# Mutating a minibinder against 2,5-diketo-D-gluconic acid reductase B

The target is 2,5-diketo-D-gluconic acid reductase B from Gammaproteobacteria.

Target sequence: MFPVLGLGTFRLKDDAVINSVKTALELGYRAIDTAQIYENEAAIGQAISENGISRDALYITTKIWVENLSKDKLIPSLKQSLSDLQTDYVDLTLVHWPSPNDAVFC

Starting binder: HKRYHRYVLIFNVDDPEKLIDIIYDAPEAMLEFILEQKKKDKDAEYELEVKVEFPSDSKYKKEFEELIKEAQEKVNKELQ

This is the structural model for those sequences.
Amino acid sequence: MFPVLGLGTFRLKDDAVINSVKTALELGYRAIDTAQIYENEAAIGQAISENGISRDALYITTKIWVENLSKDKLIPSLKQSLSDLQTDYVDLTLVHWPSPNDAVFC
Amino acid sequence: HKRYHRYVLIFNVDDPEKLIDIIYDAPEAMLEFILEQKKKDKDAEYELEVKVEFPSDSKYKKEFEELIKEAQEKVNKELQ
Repeated sequence: MFPVLGLGTFRLKDDAVINSVKTALELGYRAIDTAQIYENEAAIGQAISENGISRDALYITTKIWVENLSKDKLIPSLKQSLSDLQTDYVDLTLVHWPSPNDAVFC
Repeated sequence: HKRYHRYVLIFNVDDPEKLIDIIYDAPEAMLEFILEQKKKDKDAEYELEVKVEFPSDSKYKKEFEELIKEAQEKVNKELQ
């Protein structure tokens, strides 16, 4: 058994990310990496909720977008991410800074 | 069956105005959120790490390292 097998979701949206998450969970992946700027957290939450794996068996990482780091935006944005992911917590929260090559992320 | 909630604020910035905001505002807001979550799930363990990854040619690493350590120490005491 492999202790960490993770799925990155960069550039995946809608059905593509739903199908990727569902397939990854069937294959034994238990770590899912996302970010607020990927705009796919709700699709990931849907895929997880439809799978039946216990939340405490999963390791979910998300990333707070740099524009949300102000005192009055940080917590509301994190609560929105949790609501979209359909969970009370994530296992790892990082900060996401724009790269000098931000045009590549599109 | 103890859940482990880890929050790592890894800041990849070399801008003194942003570093000041990050060192004081973001950890304080996140700590408040975690303490609220702790009331809801008393059996979970919570960790908040305040970390800055400076570029190798940073002009501000030496100036801000102690402030980062102090922010982490405050967080550790509050989450104890």

Nothing was tested in the laboratory, so all structures and effects on binding are computed predictions.

## Trial 1: A26→R

Predicted affinity fell when A26→R was made in the starting design, the first template. The alanine, on the binder's first helix, had only grazed target L69 and L74, and the variant could not be placed reliably. A long, charged side chain probably fitted poorly beside these leucines.

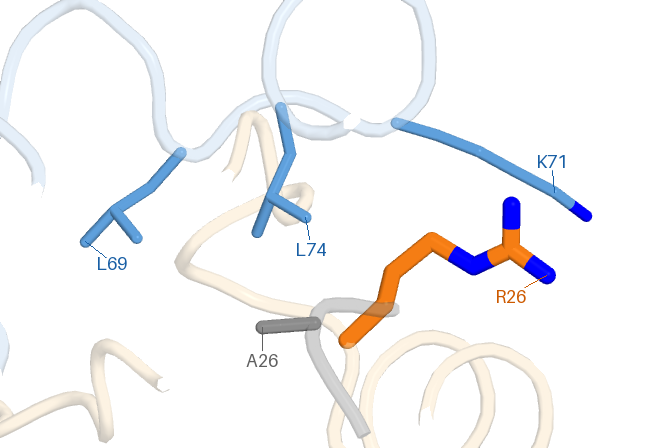
A26→R overlaid on the earlier pose near target L69, K71 and L74, with the old side chain gray, the new one orange and target residues blue. Only one of the repeated predictions is pictured each time, with dashes for its possible hydrogen bonds; the discussion ignores those that don't recur across predictions.

## Trial 2: F33→L

With F33→L, the modelled interface deteriorated. The phenylalanine had rested against I75, L78 and K79 on a target helix, whereas leucine left the binding position uncertain. Though still hydrophobic, it may have been too small to cover that surface.

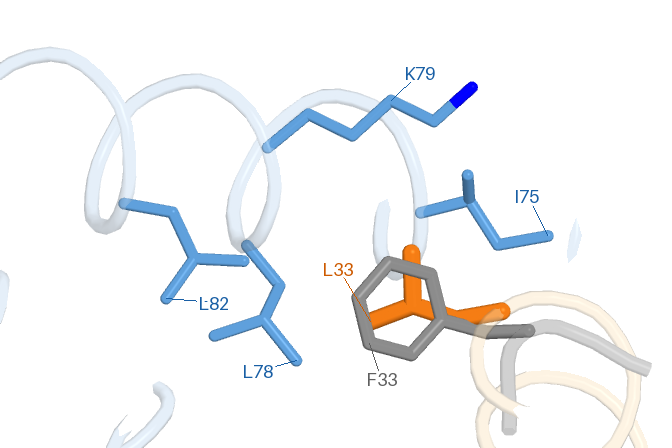
F33→L beside target I75, L78, K79 and L82.

## Trial 3: M30→E

M30→E lowered predicted affinity. The methionine had reached from the binder's helix to target L78; with glutamate, no dependable arrangement emerged. Burying a carboxylate against leucine costs hydration without supplying a polar partner, a likely reason for the decline.

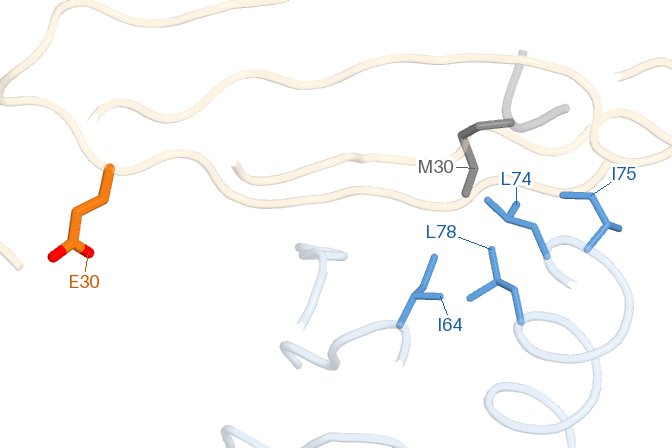
M30→E overlaid on the earlier pose, with target I64, L74, I75 and L78.

## Trial 4: Y7→K

The modelled interface deteriorated on introducing Y7→K into the binder's first strand. Tyrosine had lain against target L78, but the lysine variant had no convincing docked position. A flexible, charged chain was presumably a poor substitute for the broad ring.

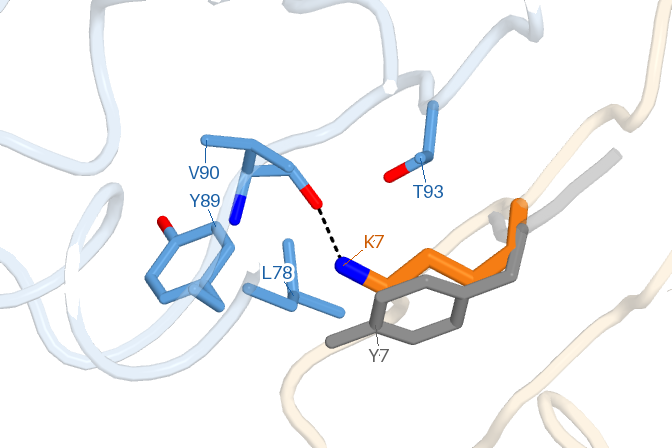
Y7→K among target L78, Y89, V90 and T93.

## Trial 5: Q37→K

Q37→K left predicted affinity about level and was not kept. The helix glutamine had brushed target D88, and lysine hydrogen-bonded to that residue's backbone. The binder also shifted, bringing its Y7 against target T93 and its N12 against target W97. These extra contacts brought no clear benefit.

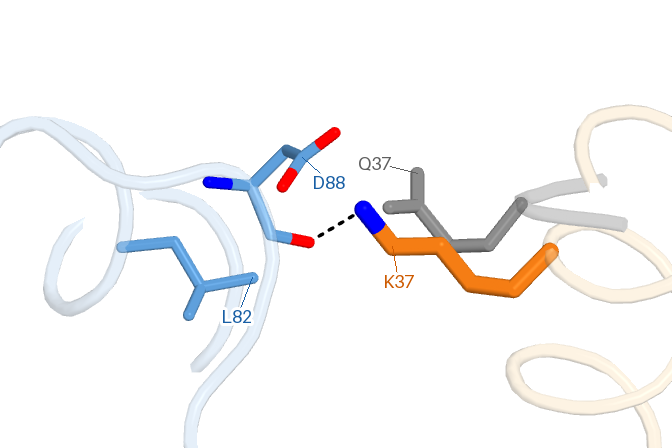
Q37→K near target L82 and D88.

## Trial 6: E36→K

Predicted affinity fell with E36→K. The helix glutamate had no consistent target contact, yet its replacement made the complex's geometry uncertain. Direct contacts did not explain this, although the reversed charge might have repelled nearby target K79.

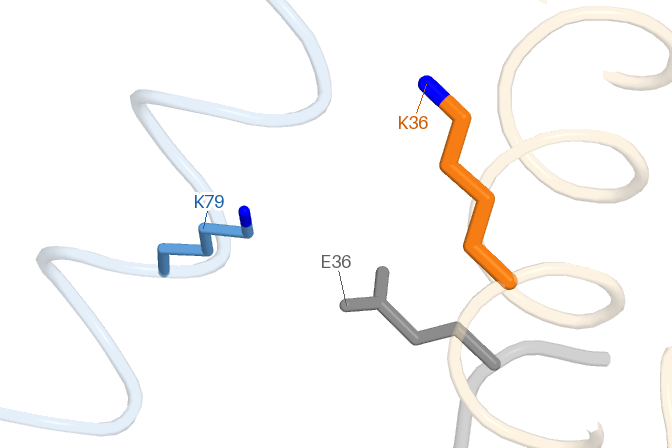
E36→K and target K79.

## Trial 7: N12→V

N12→V improved the modelled interface greatly and became the template. Asparagine, at the end of the binder's first strand, had hardly met target W97, whereas valine formed a backbone-to-backbone hydrogen bond with it. The binder repositioned: its V8 and I10 gained backbone bonds to target V95, and its Y7 met target T93. Contacts of binder F11 with target V95 and binder F33 with target K79 were lost.

Valine's side chain cannot make hydrogen bonds, so its effect was probably indirect. Being β-branched, it favors an extended backbone, which may have helped the binder's strand pair with the target's along a longer stretch.

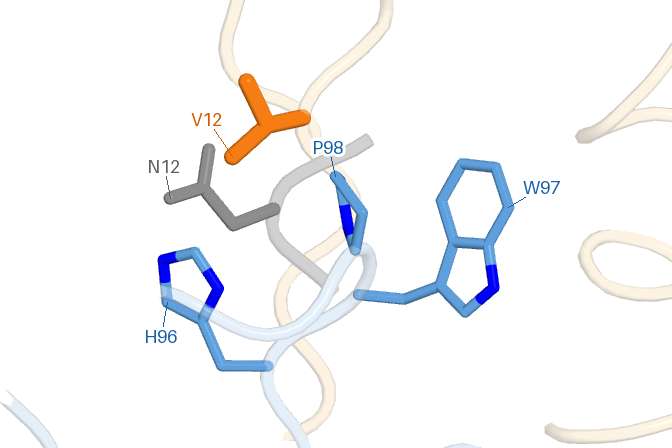
N12→V alongside target H96, W97 and P98.

## Trial 8: H5→Q

Predicted affinity rose with H5→Q, which joined V12 in the template. Both residues lay against target Y89 near the start of the binder's strand, so the contacts offered no clear explanation. Flexible glutamine may have settled against the ring more comfortably.

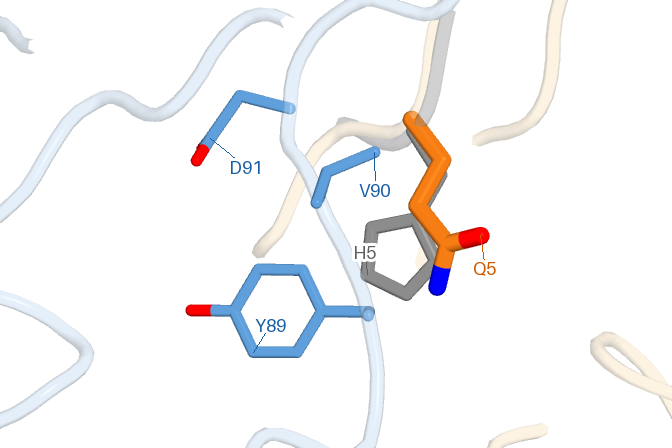
H5→Q beside target Y89, V90 and D91.

## Trial 9: I22→F

I22→F caused the modelled interface to deteriorate. Isoleucine and phenylalanine both touched target L69 and W97 from the binder's helix. Since the partners were unchanged, shape was the likelier issue: the larger, rigid ring may have crowded this spot.

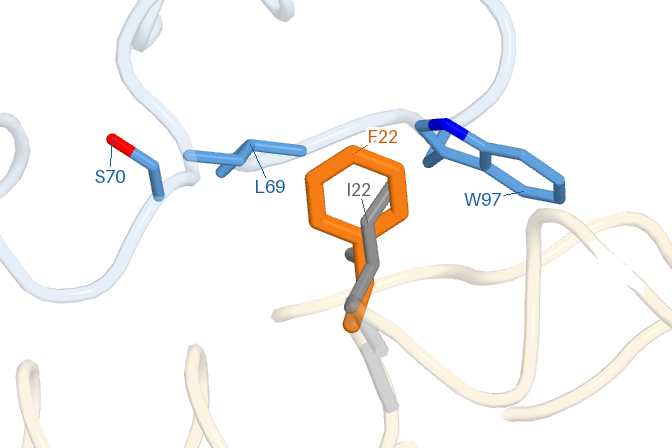
I22→F with target L69, S70 and W97.

## Trial 10: L9→T

Predicted affinity fell sharply with L9→T. This strand position still touched target V95, and binder F11 regained that contact. However, the binder's helix lost contacts between its L19 and target W97, and between its M30 and target L78. Threonine suits strands, but being shorter and polar, it may have underfilled a hydrophobic space that supported the helix.

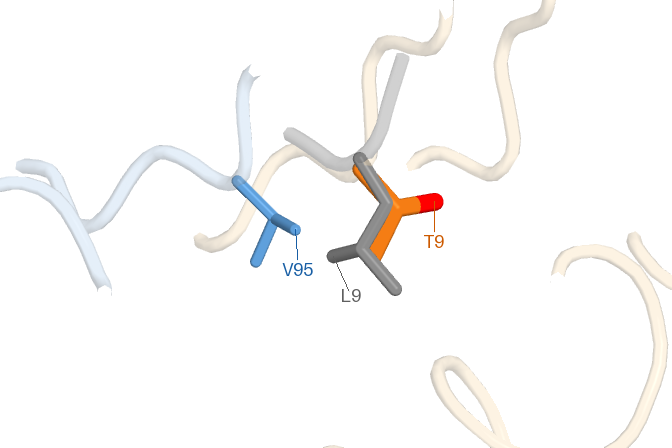
L9→T against target V95.

## Trial 11: Q5→S

Under Q5→S, the modelled interface deteriorated markedly. Serine gave up glutamine's contact with target Y89 and hydrogen-bonded to the backbone of target V90, while binder R3 gained a salt bridge to target D88. The new polar contacts apparently could not compensate for a side chain too short to cover the tyrosine.

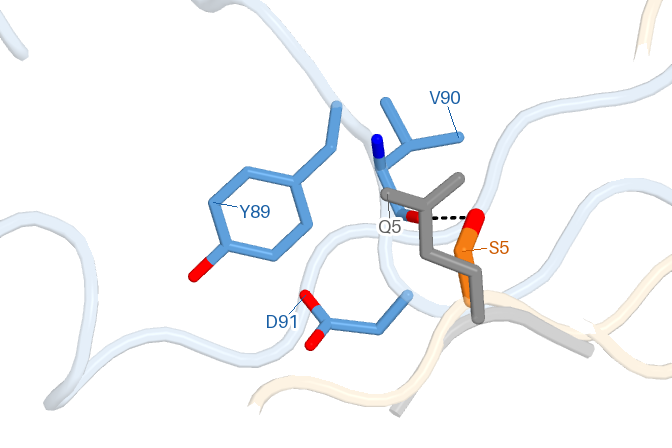
Q5→S near target Y89, V90 and D91.

## Trial 12: K18→Y

K18→Y reduced predicted affinity. The lysine had leaned on target W97, while tyrosine found no lasting partner. Further along the binder's helix, A29 lost target L74 and E32 lost target I75, although F33 recovered target K79. Lysine's flexible hydrocarbon stem may have suited the tryptophan better than another ring.

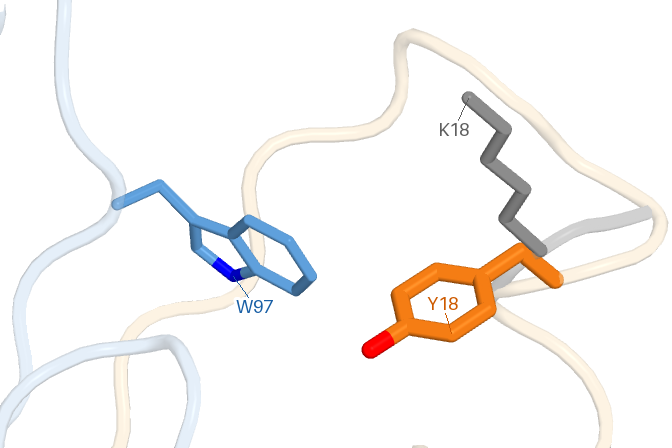
K18→Y and target W97, with the earlier binder overlaid on the new pose.

## Trial 13: E32→Q

The modelled interface held roughly steady with E32→Q, and the template stayed unchanged. Glutamate had rested on target I75, which glutamine only skimmed. Neither the charge nor close contact seemed essential at this helix position.

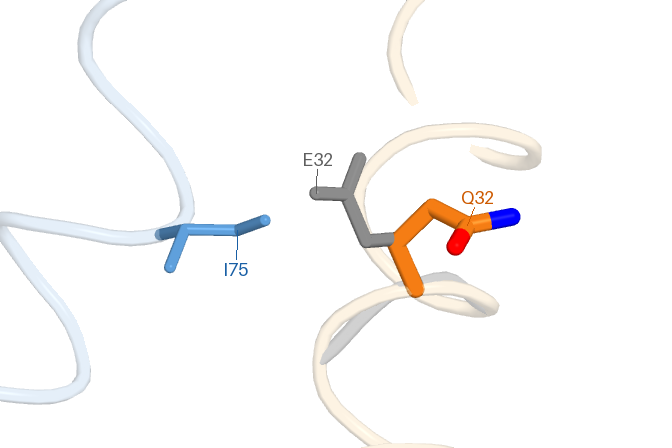
E32→Q beside target I75.

## Trial 14: Q5→E

Predicted affinity hardly moved with Q5→E, so glutamine was retained. Glutamate, nearly identical in shape, preserved the contact with target Y89. Together with the histidine and serine results, this suggested that reach and flexibility mattered more here than charge.

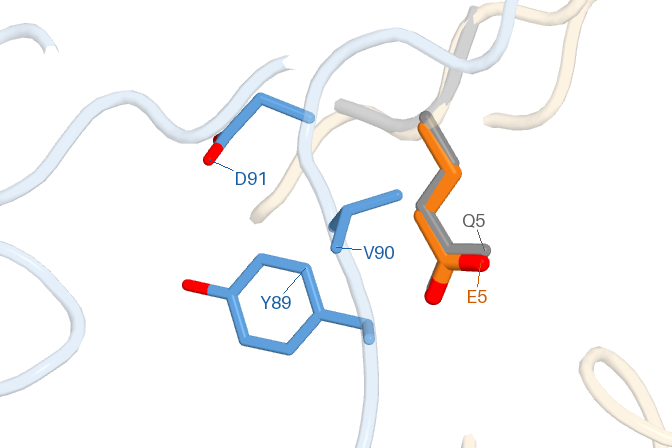
Q5→E with target Y89, V90 and D91.

## Trial 15: R3→Y

R3→Y brought a fall in predicted affinity. Arginine, in the loop before the binder's strand, had scarcely reached target Y89, whereas tyrosine pressed against it. The added contact did not account for the decline; losing a positive, well-solvated residue may have outweighed it.

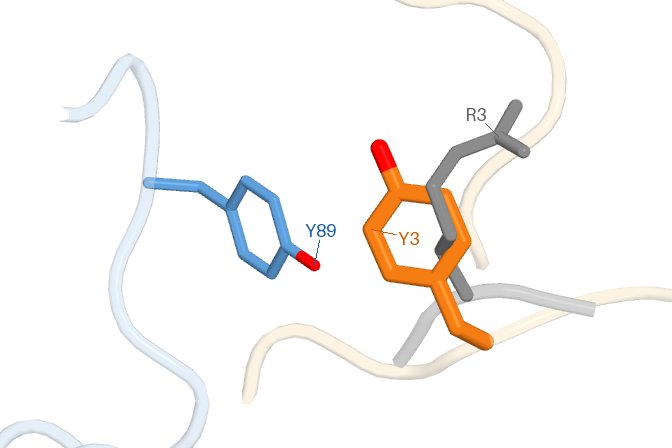
R3→Y next to target Y89.

## Trial 16: L9→M

L9→M left the modelled interface about as good as before and was not adopted. Methionine maintained leucine's contact with target V95, and binder A26 gained one with target L69. Set against threonine, this suggested that the position needed a sizeable nonpolar side chain, with some freedom of shape.

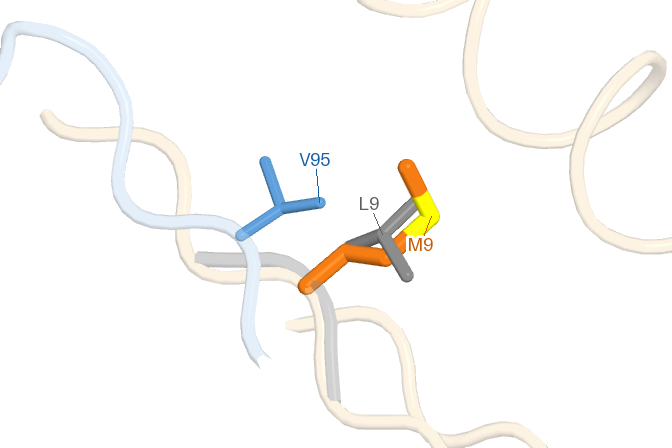
L9→M against target V95.

## The resulting design

The best design carried H5→Q/N12→V. Its interface was confidently modelled, and its predicted affinity was far above that of the start.

Final binder: HKRYQRYVLIFVVDDPEKLIDIIYDAPEAMLEFILEQKKKDKDAEYELEVKVEFPSDSKYKKEFEELIKEAQEKVNKELQ

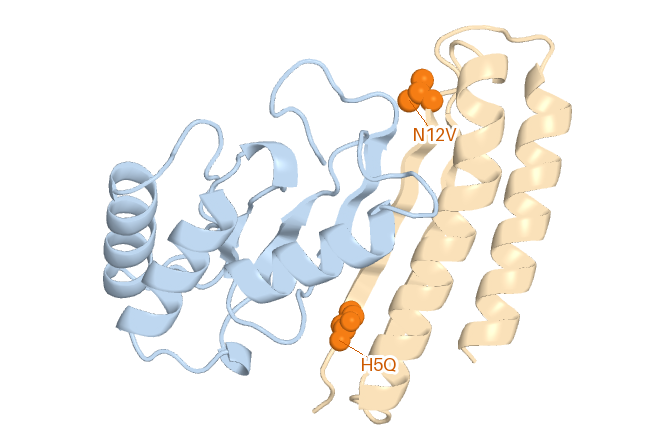
The whole final complex, with the target pale blue, the binder pale orange and the H5→Q/N12→V side chains as orange spheres.

## What this target wants from a binder

Above all, the predictions favor extended strand pairing. Binder R6, V8, I10 and V12 made backbone hydrogen bonds along target D91, T93, V95 and W97, with strand-forming valine preferred to asparagine at position 12. Along that binder strand, the models favor glutamine or glutamate at 5 against target Y89, tyrosine over lysine at 7, and leucine or methionine at 9 against target V95.

The binder's helix supplied a second, largely hydrophobic surface. Here the predictions favor K18 and I22 against target W97, M30 against target L74 and L78, and the full ring of F33 against target I75, L78 and L82. They also favor keeping binder E36, which formed a salt bridge with target K79 in the final model. Binder positions 32 and 37 tolerated the polar replacements tried.

The modelled results argue against arginine at binder position 26, glutamate at 30, short polar residues at 5 or 9, and the aromatic replacements tried at 3, 18 and 22. An added hydrogen bond or ring contact was not enough by itself to raise predicted affinity.